# Fitting a minibinder to a Helicobacter methyltransferase

The surface covered on this target, a putative O-methyltransferase from Helicobacter, runs from a helix through a loop and a short helical turn into a strand. Against it sits a helical minibinder of 66 residues.

Target sequence: MIFLESFAKECKIKNLEGNVAELGVFQGEFAKKINEFFPNKTLYLFDTFEGFDERDLIKENKETQKLGTHLTNTSVQLVIDKIPHPSNVVIKKGWFPESAVGLDNEKFCFVNIDTDLYDSILSGLEYFYPKMVRGGIILIHDYYSLGYIGVRQAVSEFCEKYNLNSFPIGDAISIAIQKV

Starting binder: MSEMEKYLLEEYPTREEMEEKLKDARRKVRELKKWLKEHPDEDQEAKKETLAYFQAMIEVAEELLA

Modelled complex:
Amino acid sequence: MIFLESFAKECKIKNLEGNVAELGVFQGEFAKKINEFFPNKTLYLFDTFEGFDERDLIKENKETQKLGTHLTNTSVQLVIDKIPHPSNVVIKKGWFPESAVGLDNEKFCFVNIDTDLYDSILSGLEYFYPKMVRGGIILIHDYYSLGYIGVRQAVSEFCEKYNLNSFPIGDAISIAIQKV
Amino acid sequence: MSEMEKYLLEEYPTREEMEEKLKDARRKVRELKKWLKEHPDEDQEAKKETLAYFQAMIEVAEELLA
């Protein structure tokens, strides 16, 4: 949380444009913090709100597929209940990137990707990176996690393909990519 | 017992916790109503659903605290 709070302060200091988003919301604990630290920006929340989609699980091993079935306990109402400023939230329910229809002209300064599967991480990176303002941050959860090995693969492939650098943020689990 | 009542009693079992949740819900209703008034040309339906959720919560919480 220190990273996000500090980056939000930096966005205020630099008057960084763009809205904020989270891909993979689950029970809304991180979405709560994004809304708290960016109270005057629109927060786009992308999730099926019903667990992992089968299209995202196809390339995962059996243990990861089993983990996916345990993440089905979310709902829009429960997430909204946690949000300090729900008037600034736009829910994008459904399978990403289908759920992102209508946002072609949107710009972002901060995006958290917490979907934990290879295809969904890569889809998120491909969708959001071009929409980031310069200096904006994409944060990817579970990069160092033993349970979701597809995350590191997707991030490494994306960074290699586009000649980008990534960096750890000090929480021992996440990695960040800054828009150049 | 309604699903909202079960939820509130499970999550906010003390009078103090329920009163704090009620205060939070009332603030959110005010903010949502303000947004809806200020953005008449934007999509109202999702915000109206969220507003109804917190309005129902307020009604149930007020009954429980009565």

All structures and changes in binding described here are computed, and none has been checked by experiment. Each design makes one mutation in the reference, meaning the best binder so far. Mutations are always in the binder, and residues numbered above 66 always belong to the target.

## Helix 3 along the target's strand

Ala46, in binder helix 3, has no stable contact with the target. What does Ala46→Gln do?

Prediction: The design comes out far ahead and becomes the reference. Gln46 hydrogen-bonds to the backbone of target Val89 and Ile91 and rests against Val90 and Ile91. Its amide can both donate and accept hydrogen bonds, which probably suits the strand's exposed backbone.

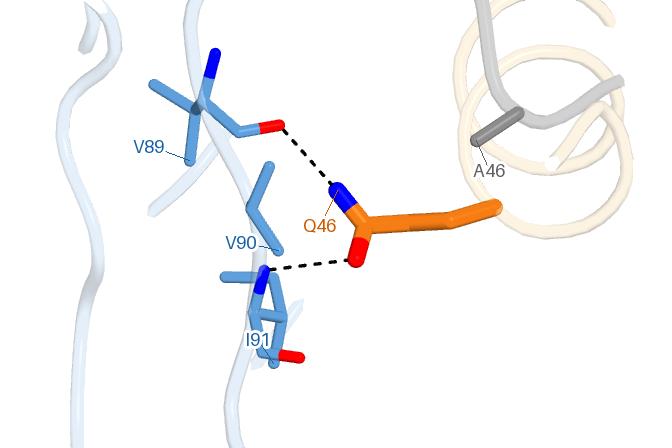
Ala46→Gln, with the old side chain in gray, the new one in orange, and target Val89, Val90 and Ile91 in blue. In every panel, a dashed line is a polar contact in that particular model; some don't hold up in repeat predictions, and the text doesn't count them.

Neighboring Lys47 lies against target Ser87 and hydrogen-bonds to the Val89 backbone. How does Lys47→His fare?

Prediction: Binding is expected to stay about the same, so the reference keeps lysine. Histidine still touches Ser87 and bonds to its backbone instead of Val89's, apparently an even trade.

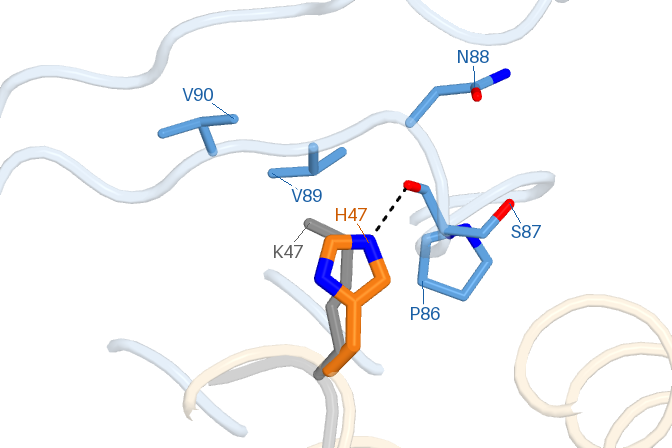
Lys47→His beside target Pro86 through Val90.

What if the same lysine, with its links to Ser87 and Val89, undergoes Lys47→Pro?

Prediction: This design is predicted to bind worse. Pro47 makes no lasting contact, and binder Tyr53 stops packing against target Asp81. Proline cannot donate a hydrogen bond and may also distort the helix.

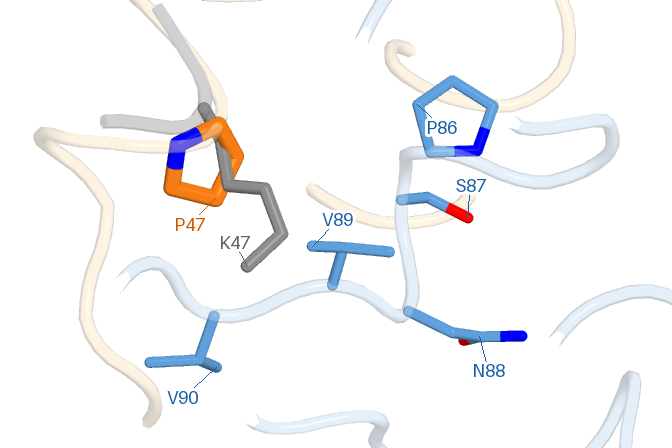
Lys47→Pro beside target Pro86 through Val90.

Gln46 bonds to the backbone of both Val89 and Ile91. What follows from Gln46→His?

Prediction: The design falls far behind. His46 leans on Ile91 but makes neither hydrogen bond, probably because its rigid ring cannot place polar atoms where the amide does.

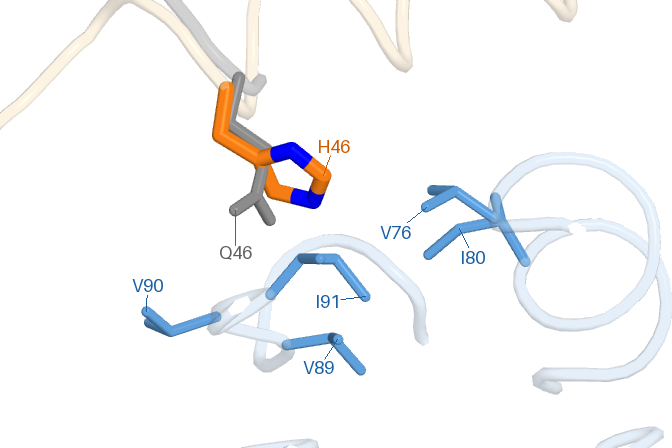
Gln46→His with target Val76, Ile80 and Val89 through Ile91.

## Around the target's helix and loop

Arg27, in binder helix 2, hydrogen-bonds to the backbone of target Pro84. How does Arg27→Met compare?

Prediction: It comes out behind. Met27 has no stable partner on the target, and the likely cost is the bond to the loop, which a nonpolar side chain cannot supply.

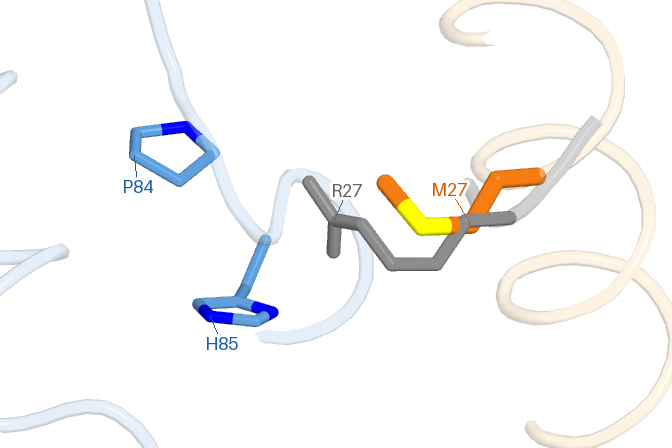
Arg27→Met near target Pro84 and His85.

Thr50, in helix 3, sits against target Ile80. What happens when Thr50→Ser removes a methyl group?

Prediction: The design is predicted to bind better, and Ser50 joins Gln46 in the reference. Serine only grazes Gln77 and Ile80, but binder Glu31 gains packing against His85 and Ser87 and a hydrogen bond to Ser87. The smaller side chain may let the binder settle closer there.

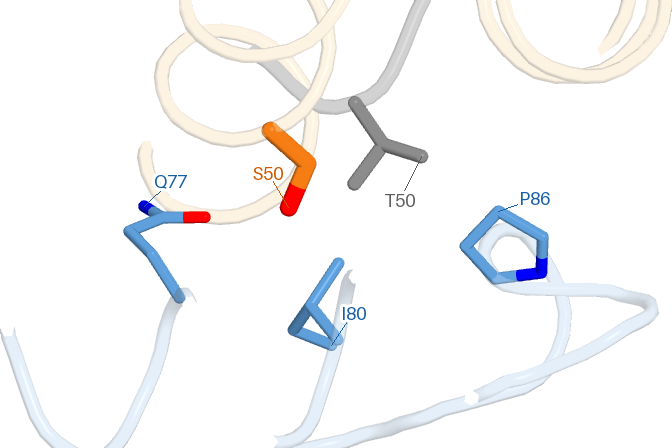
Thr50→Ser with target Gln77, Ile80 and Pro86.

Trp35, in helix 2, covers target Ser87. What is the effect of a smaller aromatic, Trp35→Phe?

Prediction: Computed binding is worse. Phe35 still meets Ser87, but Glu31 loses its newly gained contacts. Tryptophan's broader ring may help hold this region in place.

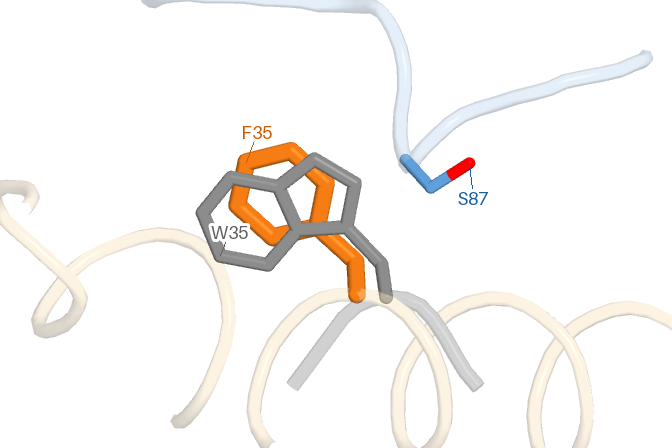
Trp35→Phe next to target Ser87.

Lys28, also in helix 2, bonds to the backbone of target Asp81 and Ile83 and lies along Pro84 and Pro86. What does Lys28→Glu bring?

Prediction: The design lands far behind. Its modelled placement is too uncertain for new contacts to be described. Plausibly, the backbone carbonyl oxygens that welcome lysine's positive tip repel a carboxylate.

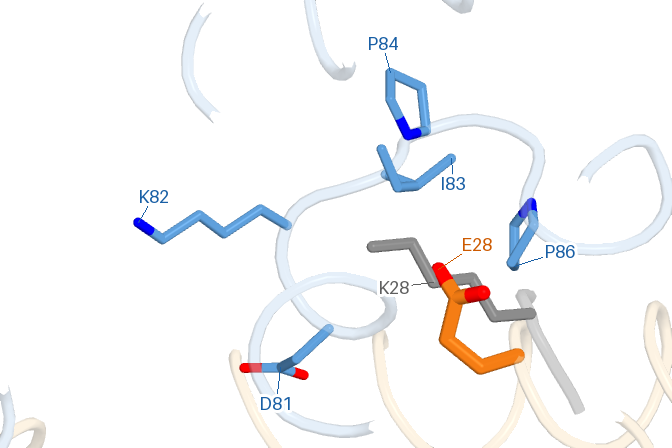
Lys28→Glu with target Asp81 through Pro84, and Pro86.

Ser50 brushes target Gln77 and Ile80. Where does Ser50→Asp leave the design?

Prediction: It is predicted to bind far worse. Asp50 bonds to Gln77 and presses on Ile80, but the binder shifts, and Glu31 loses its His85 contacts and its bond to Ser87. A charge beside nonpolar Ile80 is probably unfavorable, and the site seems to prefer something small and neutral.

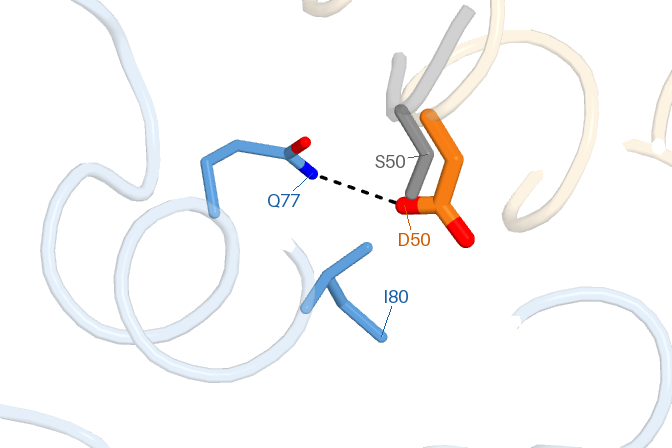
Ser50→Asp with target Gln77 and Ile80.

## Helix 1 of the binder

Lys6 makes no persistent target contact, while its neighbor Tyr7 touches target Leu78 and Asp81. What comes of Lys6→Gln?

Prediction: The two binders come out about level, and the reference stands. Gln6 also finds no steady partner, which probably explains the indifference.

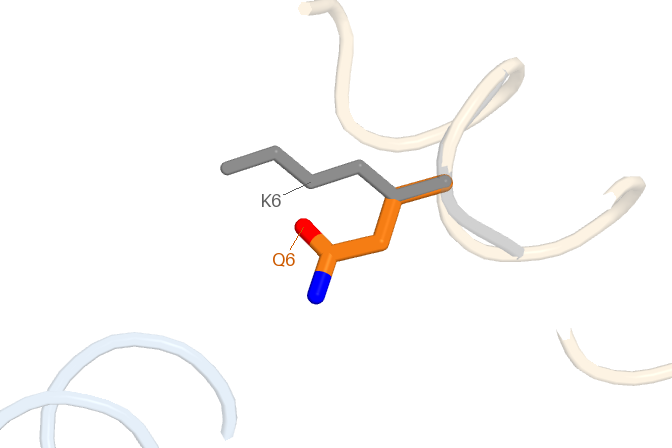
Lys6→Gln, with the old binder overlaid on the new pose and no target residue near enough to draw.

## Helix 3 between the target's strand and helix

Lys47 still touches target Ser87 and bonds to the Val89 backbone. How does Lys47→His do in a reference that carries Ser50?

Prediction: Here it comes out ahead, and His47 is carried forward. Histidine again packs against Ser87 and bonds to its backbone, while Gln46 loses contact with Val90. These contacts do not explain the gain. Only position 50 differs from the earlier attempt, so the benefit may depend on Ser50.

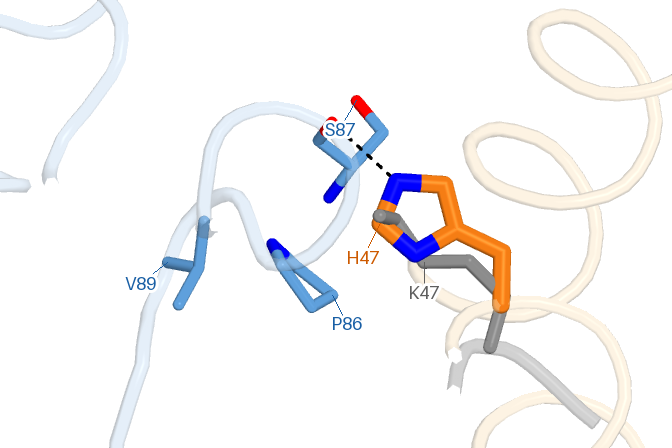
Lys47→His with target Pro86, Ser87 and Val89.

Gln46 retains its bonds to Val89 and Ile91 and its packing against Ile91. What happens with the shorter amide of Gln46→Asn?

Prediction: Modelled binding is far worse. Asn46 keeps the Ile91 contacts but misses Val89. Binder Tyr7 also leaves Leu78, and Glu31 loses its His85 packing and its bond to the Ser87 backbone. Spanning the strand seems to need glutamine's length as well as its amide.

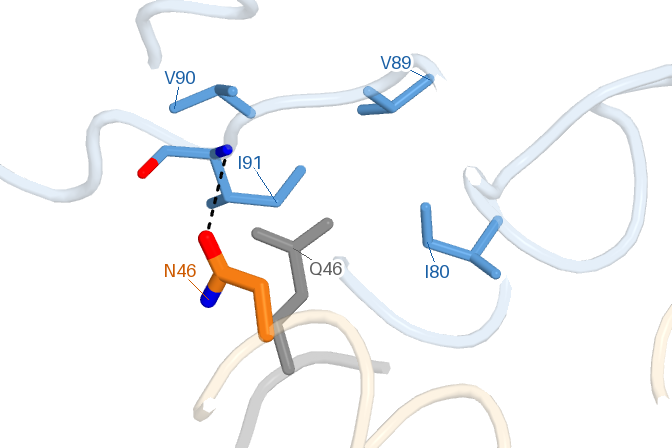
Gln46→Asn with target Ile80 and Val89 through Ile91.

Tyr53, further along helix 3, lies over target Gln77 and Asp81 and hydrogen-bonds to Asp81. How does Tyr53→Asn turn out?

Prediction: The design trails the reference. Asn53 touches only Gln77 and is probably too short to reach Asp81.

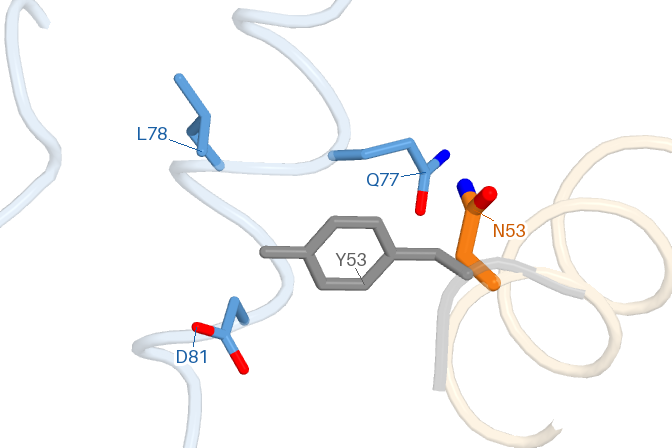
Tyr53→Asn with target Gln77, Leu78 and Asp81.

## Facing target Ser87, Gln77 and Asp81

Trp35 continues to rest on target Ser87. What does a small polar replacement, Trp35→Ser, do?

Prediction: This design is predicted to bind far worse. Ser35 hardly reaches Ser87, although His47 gains a bond to the Val89 backbone. That bond apparently cannot make up for the lost ring surface.

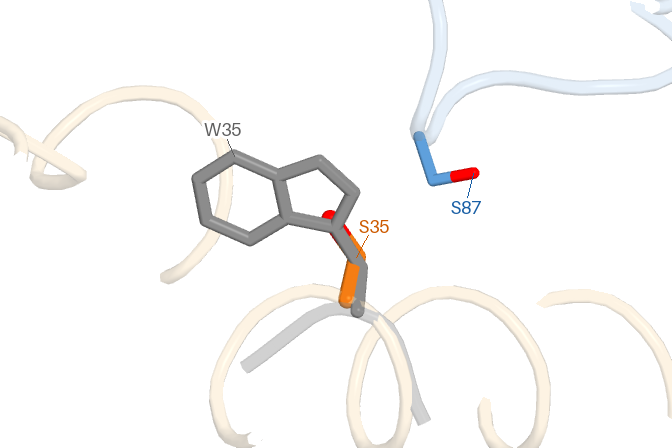
Trp35→Ser next to target Ser87.

With His47 now present, how does Trp35→Phe fare at that same contact with Ser87?

Prediction: It comes out far behind. Phe35 keeps touching Ser87, but Glu31 loses its His85 packing and its hydrogen bonds to Ser87. Phenylalanine thus unsettles Glu31 in both backgrounds, suggesting that ring size or shape matters beyond the direct contact.

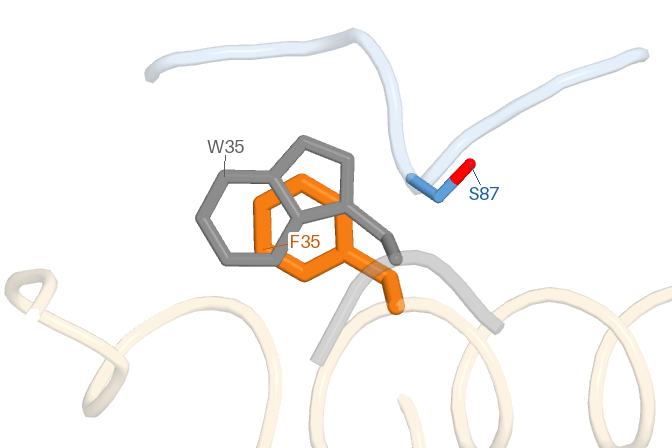
Trp35→Phe shown with target Ser87.

Glu49, in helix 3, makes only glancing contact with target Gln77. What does Glu49→Tyr change?

Prediction: The design is expected to bind worse. Tyr49 packs against Gln77, while Glu31 loses its His85 packing and its bonds to Ser87. The added bulk may nudge the binder out of its preferred position.

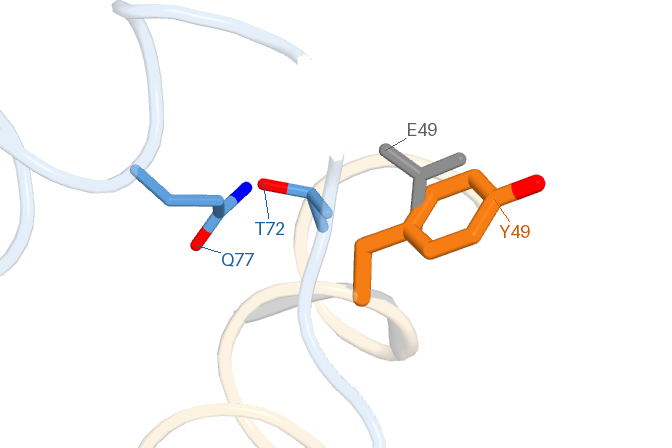
Glu49→Tyr with target Thr72 and Gln77, the old binder overlaid on the new pose.

Lys21, in helix 2, forms a salt bridge with target Asp81. What results from Lys21→His?

Prediction: The design drops far behind. His21 hydrogen-bonds to Asp81 and Gln46 regains Val90, but Glu31 loses its His85 packing and its bonds to Ser87. Shorter and mostly uncharged, histidine is probably a poor substitute in this charge pair.

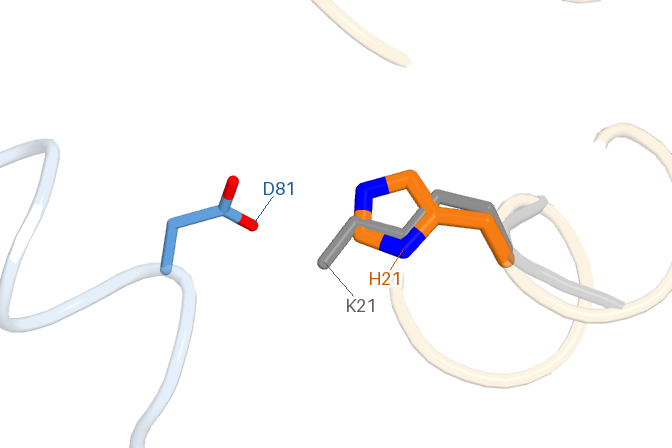
Lys21→His with target Asp81, the old binder overlaid on the new pose.

## The whole interface

The best design combines Ala46→Gln, Thr50→Ser and Lys47→His. It is predicted to bind far better than the starting binder, and its interface is modelled with confidence.

Final binder: MSEMEKYLLEEYPTREEMEEKLKDARRKVRELKKWLKEHPDEDQEQHKESLAYFQAMIEVAEELLA

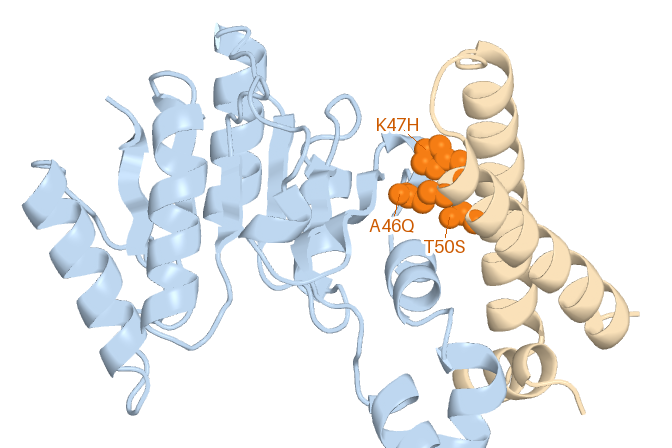
The final complex, with the target in pale blue, the binder in pale orange and the mutated side chains as orange spheres.

The predictions favor a binder that hydrogen-bonds to this target's exposed backbone. Gln46 spans Val89 and Ile91 on the strand, Lys28 reaches Asp81 and Ile83, and Arg27 reaches Pro84. His47 bonds to Ser87 and is preferred over lysine once Ser50 is present.

Around target Asp81, they favor a positive lysine at binder position 21 and tyrosine's ring and hydroxyl at 53. Position 35 does best with a broad tryptophan over Ser87, and position 50 with a small, neutral serine, which bonds to Gln77 in the final model. Binder Tyr7, Glu31, Leu32 and Phe54 also line the interface, though no mutation tests them directly.

The predictions argue against shortening the side chains at 21, 35, 46 or 53, removing the hydrogen-bond donor at 27, placing a negative charge at 28 or 50, or putting proline at 47 or tyrosine at 49. Several designs that fall behind also loosen Glu31 from target His85 and Ser87, so a new local contact is best weighed against what it disturbs elsewhere.